Target, an AMP-binding enzyme from Campylobacter upsaliensis (possibly a single domain): ELGEIEAVLNSHEKIKNSACIFKDDKLIAFYESEEELDLKGFCKQKLPPYMIASSFVRVEKFTLNANGKIDRKILSERA

Starting antibody Fv: VH: EVQLLESGGGLVQPGGSLRLSCAASGFTFSDYAMAWVRQAPGKGLEWVSLLSKDSILKYYADSVKGRFTISRDNSKNTLFLQMNRLRVEDTAVYFCVRDNPDLGGTFDLWGRGTLVTVSS VL: DIQMTQSPSTLSASVGDRVTMTCRASQTVEGYLAWYQQKPGKAPKLLIYQASTLQSGIPSRFSGSGSGTEFTLTISSLQPDDVATYYCQQYDDGFTFGLGTKVEIK

Modelled complex:
Amino acid sequence: ELGEIEAVLNSHEKIKNSACIFKDDKLIAFYESEEELDLKGFCKQKLPPYMIASSFVRVEKFTLNANGKIDRKILSERA
Amino acid sequence: EVQLLESGGGLVQPGGSLRLSCAASGFTFSDYAMAWVRQAPGKGLEWVSLLSKDSILKYYADSVKGRFTISRDNSKNTLFLQMNRLRVEDTAVYFCVRDNPDLGGTFDLWGRGTLVTVSS
Amino acid sequence: DIQMTQSPSTLSASVGDRVTMTCRASQTVEGYLAWYQQKPGKAPKLLIYQASTLQSGIPSRFSGSGSGTEFTLTISSLQPDDVATYYCQQYDDGFTFGLGTKVEIK
Repeated sequence: ELGEIEAVLNSHEKIKNSACIFKDDKLIAFYESEEELDLKGFCKQKLPPYMIASSFVRVEKFTLNANGKIDRKILSERA
Repeated sequence: EVQLLESGGGLVQPGGSLRLSCAASGFTFSDYAMAWVRQAPGKGLEWVSLLSKDSILKYYADSVKGRFTISRDNSKNTLFLQMNRLRVEDTAVYFCVRDNPDLGGTFDLWGRGTLVTVSS
Repeated sequence: DIQMTQSPSTLSASVGDRVTMTCRASQTVEGYLAWYQQKPGKAPKLLIYQASTLQSGIPSRFSGSGSGTEFTLTISSLQPDDVATYYCQQYDDGFTFGLGTKVEIK
């Protein structure tokens, strides 16, 4: 499901990339964008309620790990 | 035909444990989030837990958090509820339900339920 | 947590009557509202989802309306088969059921 949620977010014209973390019974969506976006309504049109993030956190640029992929450990610590 | 069939209910003392199972048939189980809803005798409905298709998203009602664990085995079309440290107020019929995303994420398929009685 | 208040708790009417019951949420749930019918000793059955959409196989005498915080289930002409308890349920944030409206024939 996390990949499914990320794919929906990435379909938004103003989102360059996204990563979702599920931690402490909460779903948190990080998104890379040049501006703050109101994404709850956008996601509700495409996803069932249990897949809607409880918070959406903008980042200017994701930190990458040694393999060149989004560093989810840093995001999990920040959540 | 499409159905859900619960098992594993019974009589247990406070502090005890039970494991409920729900066998799914007639639909592609792995395509659906699944949930447990309970109903105490003569009372209304209370949502207990929901588990996503791939088991990554797990949600629990506050009343059971830390005591109950929801899980599934998609290869066996089976949903589970491990119930630990049971209390008298956990006494209820437990229903297995399917969350149908095509209906906006509501519960469109219900099992017949299995009775859990917690009594000393 | 979103609280759901149903009224009345018991409703008594004659066959053929139009009956209406309500469900109020403590905060907006937009249109994420379902109605279920439950007869004694049976599992609940989904009647209405997304506030107003009739589930397949449910008689057209059932209808739902409302949005936000206030919702109504209507039975246009009460039948003996409609004797049951009716539950609303929000599914916007978590899953919360109302306490039910018991419908009886007088």

H: and L: mark the antibody's heavy and light chains, each numbered sequentially; unprefixed residues belong to the target. The site comprises loop residues E1, D25 and P48 to M51, helical L2, E4 and K44, and strand residues F22 and L27. Initially, CDR-H2 lies against E1, L2, E4 and F22, all three heavy-chain CDRs meet Y50, and the light chain engages K44. All structures and binding outcomes are computed from modelled interfaces, and none is measured.

## Candidate 1

H:L57F is expected to be a much weaker binder than the starting design. The CDR-H2 leucine packs against E1, F22 and Y50, whereas the variant cannot be placed reliably on the target. A rigid aromatic ring may fit this space poorly.

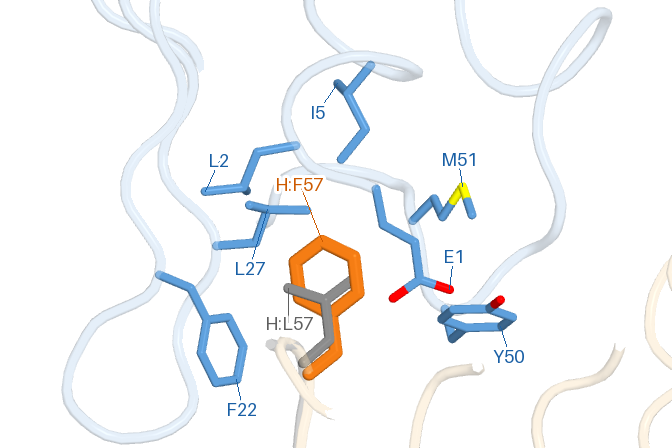
H:L57F near E1, F22 and Y50, with the old side chain gray, the new one orange and target residues blue. These views use one predicted model apiece and draw its polar contacts as dashes; only those that persist from model to model count as bonds in the text.

## Candidate 2

H:K53Y is also predicted to bind far more weakly. This CDR-H2 lysine forms a salt bridge with E4, rests against E1 and hydrogen-bonds to it through the backbone. The variant's binding geometry is uncertain, but losing a positive charge beside these glutamates is a plausible cause.

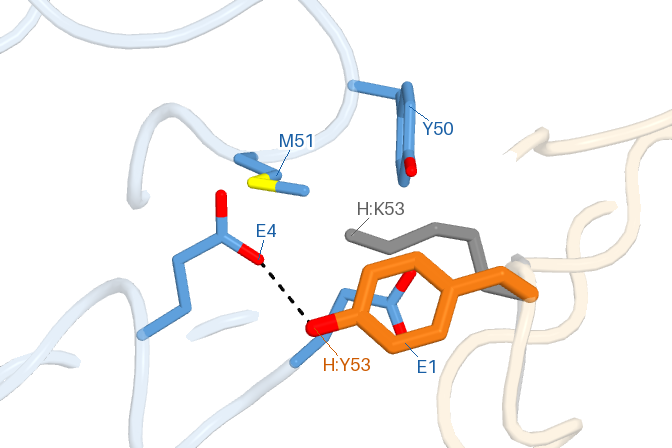
H:K53Y with E1 and E4.

## Candidate 3

With H:S52Y, a much weaker binder is expected. The small CDR-H2 serine sits against E1 and hydrogen-bonds to it. No dependable arrangement emerges for tyrosine, which may be too large here. The starting design remains the current lead.

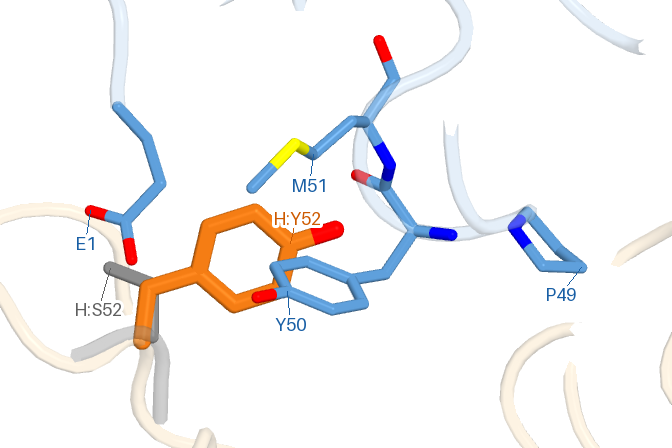
H:S52Y overlaid on the earlier design's pose, with E1 and Y50.

## Candidate 4

H:P101N is expected to be a stronger binder and becomes the current lead. In CDR-H3, proline's packing against P48 gives way to a hydrogen bond between asparagine and Y50. The amide probably helps by offering a polar partner that proline cannot.

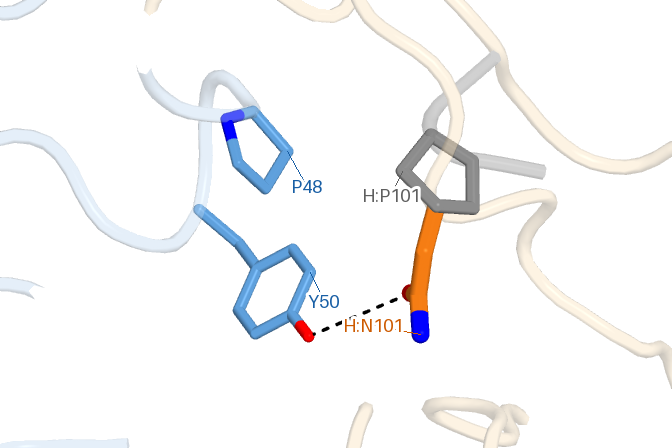
H:P101N with P48 and Y50.

## Candidate 5

H:N100T leaves expected binding essentially unchanged and is not kept. Neither asparagine nor threonine makes lasting contact with the target from this CDR-H3 position, consistent with the neutral result.

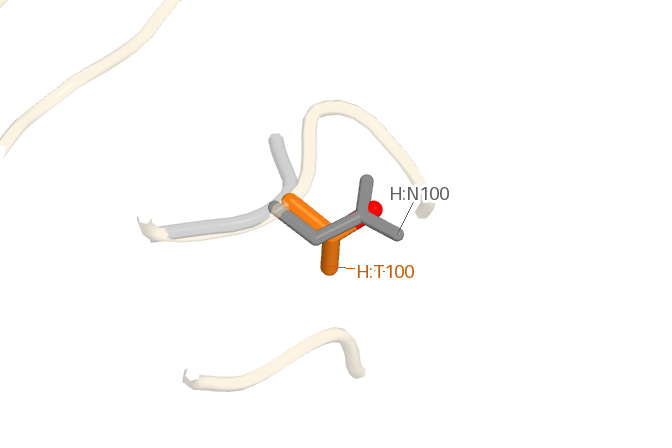
H:N100T, with no target residue close enough to show.

## Candidate 6

H:Y59V is expected to bind far more weakly than the current lead. The CDR-H2 tyrosine lies against F22 and Y50 and hydrogen-bonds to the Y50 backbone. The variant has no well-defined placement; valine probably lacks both the reach and the hydroxyl to stand in.

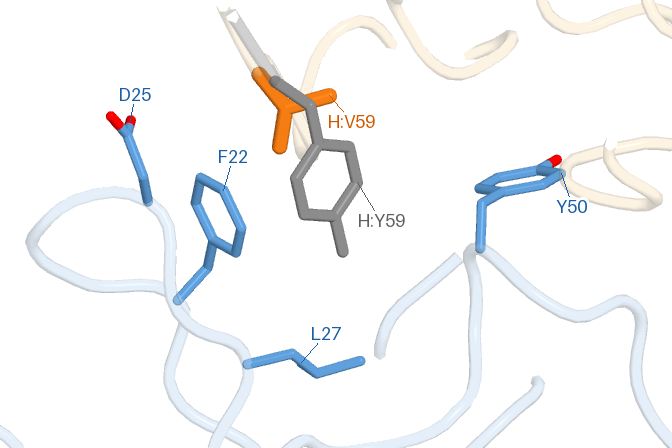
H:Y59V overlaid on the earlier design's pose, with F22 and Y50.

## Candidate 7

L:G94L yields a binder expected to be stronger, and it takes over as the current lead. Neither residue touches the target consistently from CDR-L3. Elsewhere, H:D99 gains packing and a hydrogen bond with Y50, while H:A33 and H:L57 lose their packing against it. The effect may be indirect, and these contacts do not clearly explain it.

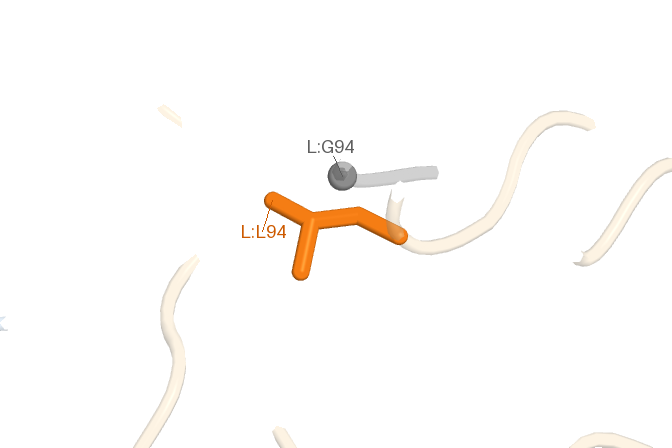
L:G94L, with no target residue in range.

## Candidate 8

H:D54Y is expected to be a stronger binder and is carried forward. The CDR-H2 aspartate contacts E1 and hydrogen-bonds to its backbone, but places a negative charge beside the glutamate. Tyrosine keeps the packing and makes a backbone hydrogen bond without that repulsion, which likely accounts for the gain. H:S52 and H:K53 also gain hydrogen bonds to E1, and H:I56 now packs against it.

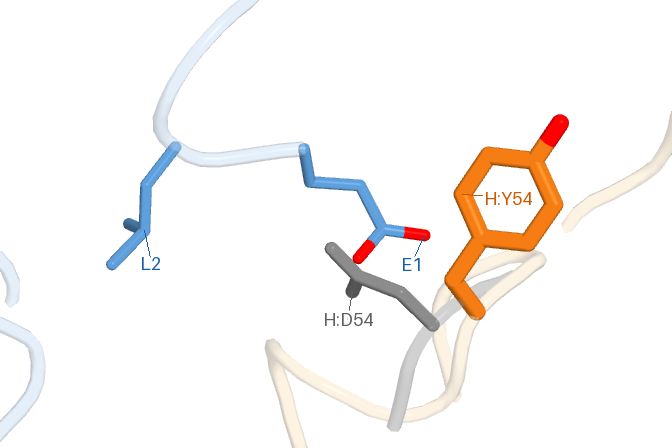
H:D54Y with E1 and L2.

## Candidate 9

For L:E30Q, the expectation is a weaker binder than the current lead. The CDR-L1 glutamate forms a salt bridge with K44, which glutamine only grazes. Since the two side chains are similar in shape, the charge appears to be what matters.

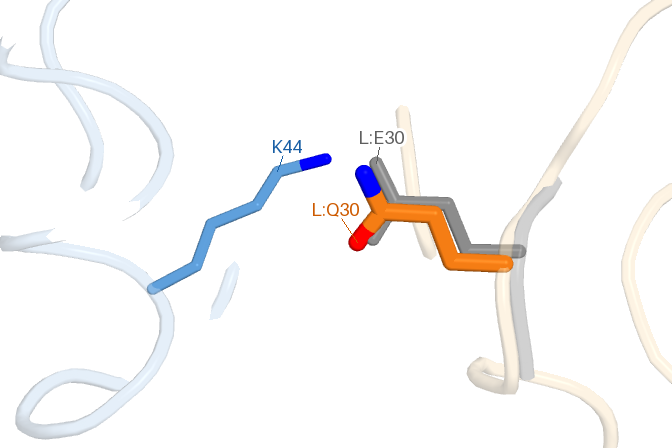
L:E30Q with K44.

## Candidate 10

H:S52P is expected to be a far weaker binder. Proline packs against E1 and Y50 but cannot make serine's hydrogen bond to E1. Nearby, H:S55 and H:L57 pick up contacts with E1, while H:I56 loses E1 and H:L57 loses M51. Together with H:S52Y, this suggests that the loop needs a small polar residue here.

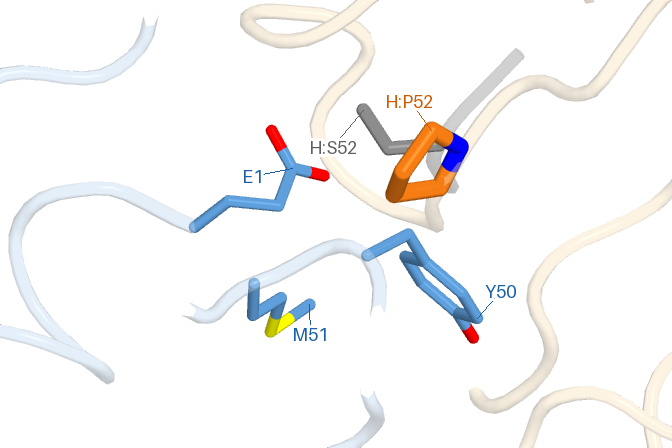
H:S52P with E1, Y50 and M51.

## Candidate 11

H:L57I is expected to bind about as well as the current lead and is not adopted. Leucine now packs against F22 and M51, and isoleucine retains only F22. New contacts from H:K53 and H:S55 to E1, and from L:F95 to Y50, may compensate. An aliphatic residue of equal size seems to be tolerated.

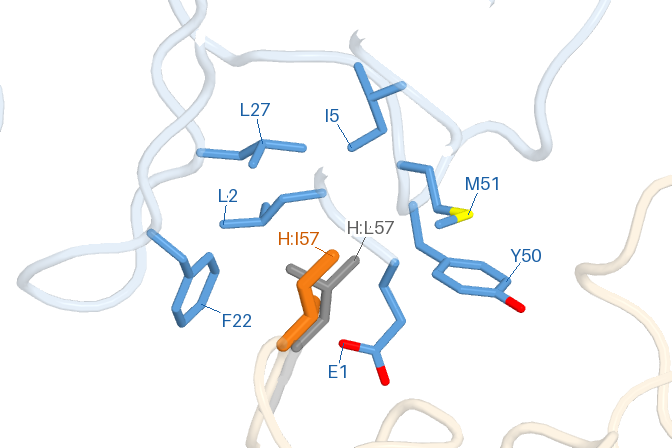
H:L57I with F22, Y50 and M51.

## Candidate 12

H:D99V gives a new current lead, expected to be a stronger binder. The CDR-H3 aspartate both packs against and hydrogen-bonds to Y50, whereas valine only packs. H:N101 regains its hydrogen bond to Y50 and contacts P48, and H:L57 returns to Y50 as H:Y59 stops packing on it. A nonpolar neighbour may suit the ring better than a carboxylate, which is costly to shield from water.

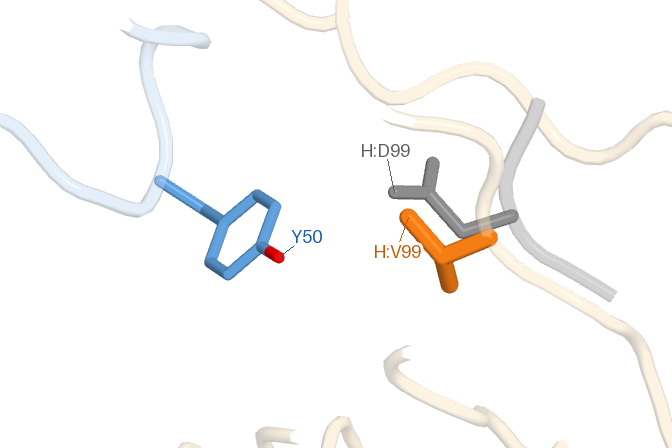
H:D99V with Y50.

## Candidate 13

Expected binding falls sharply with H:L57N. Leucine packs against F22, Y50 and M51, but asparagine reaches only F22. A polar amide probably suits this hydrophobic patch poorly. Across the variants tried, the position appears to need both aliphatic character and roughly leucine's size.

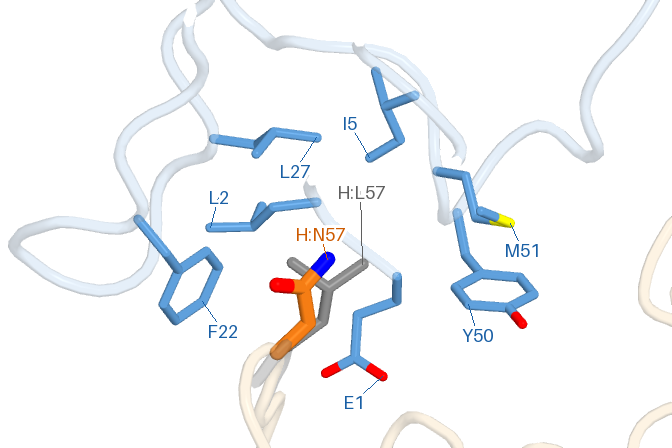
H:L57N with F22, Y50 and M51.

## Candidate 14

L:Y91G is expected to be a weaker binder. Tyrosine and glycine alike make only marginal contact with P49 from CDR-L3, and the variant even gains H:Y59 packing on Y50 and a hydrogen bond from L:Y32 to the K44 backbone. The contacts do not explain the decline; the tyrosine may support the surrounding loops.

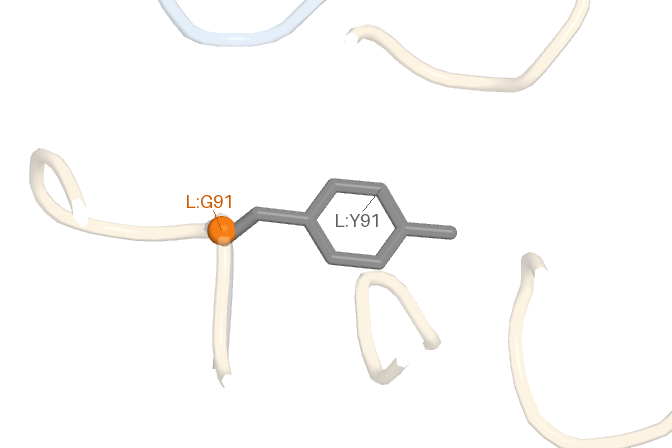
L:Y91G, with no target residue near enough to draw.

## Candidate 15

H:Y54N makes little difference to expected binding, so tyrosine stays. Both residues pack against E1, and asparagine adds a backbone hydrogen bond. Their similar performance suggests that the earlier gain owes more to removing aspartate's charge than to adding a ring.

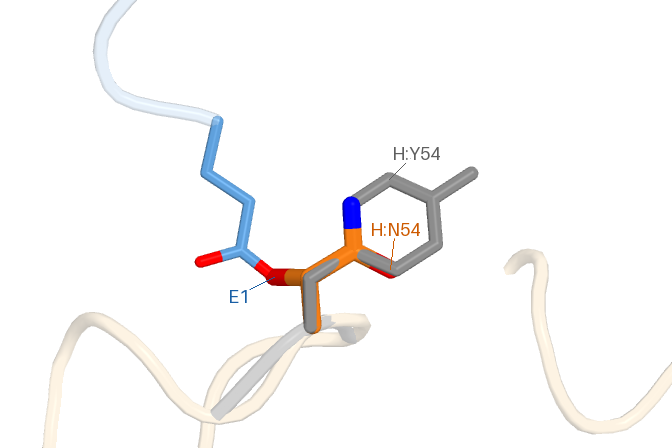
H:Y54N with E1.

## Candidate 16

With H:N101I, the design is expected to be a weaker binder than the current lead. Asparagine packs against P48 and Y50 and hydrogen-bonds to Y50. Isoleucine, like the original proline, contacts only P48, supporting the inference that the polar link to Y50 is valuable.

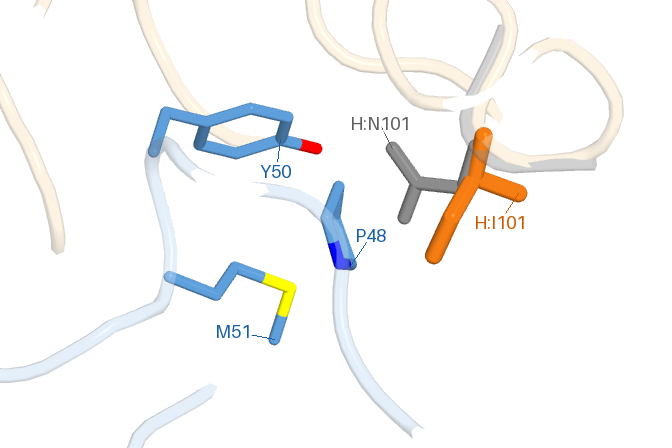
H:N101I with P48 and Y50.

## Final design and target preferences

The best design is candidate 12, which combines H:P101N, L:G94L, H:D54Y and H:D99V. It has a confidently modelled interface and is expected to be a much stronger binder than the starting design.

Final sequence: VH: EVQLLESGGGLVQPGGSLRLSCAASGFTFSDYAMAWVRQAPGKGLEWVSLLSKYSILKYYADSVKGRFTISRDNSKNTLFLQMNRLRVEDTAVYFCVRVNNDLGGTFDLWGRGTLVTVSS VL: DIQMTQSPSTLSASVGDRVTMTCRASQTVEGYLAWYQQKPGKAPKLLIYQASTLQSGIPSRFSGSGSGTEFTLTISSLQPDDVATYYCQQYDDLFTFGLGTKVEIK

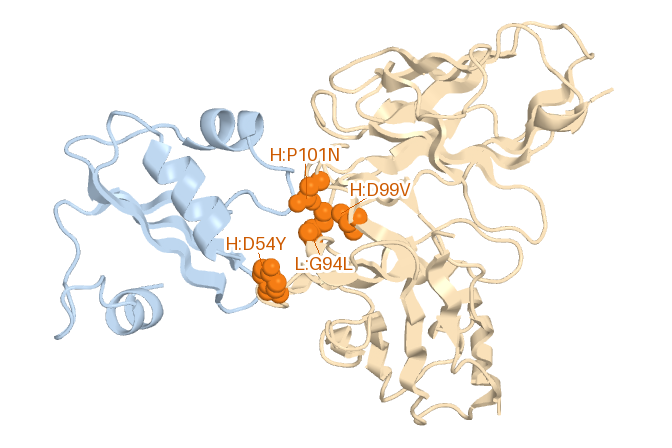
The final complex, with the target pale blue, the antibody pale orange and substituted side chains as orange spheres.

The predictions favor surrounding Y50 with nonpolar side chains, here H:A33, H:L50, H:L57 and H:V99, with hydrogen bonds supplied by H:N101 and H:Y59. Against F22 and M51, they favor leucine or isoleucine at H:57, and tyrosine at H:59 also covers F22.

The charged parts of the site call for complementary or neutral partners: lysine at H:53 for E4, an uncharged residue at H:54 beside E1, and glutamate at L:30 for K44, which L:D92 and L:Y32 also engage. The predictions further favor H:S52, L:Y91 and L:L94, although none is a prominent contact in the final model.

They disfavor a negative charge next to E1, tyrosine or proline at H:52, an aromatic or polar residue at H:57, a short side chain at H:59, a nonpolar residue at H:101, and loss of the charges that pair with E4 and K44.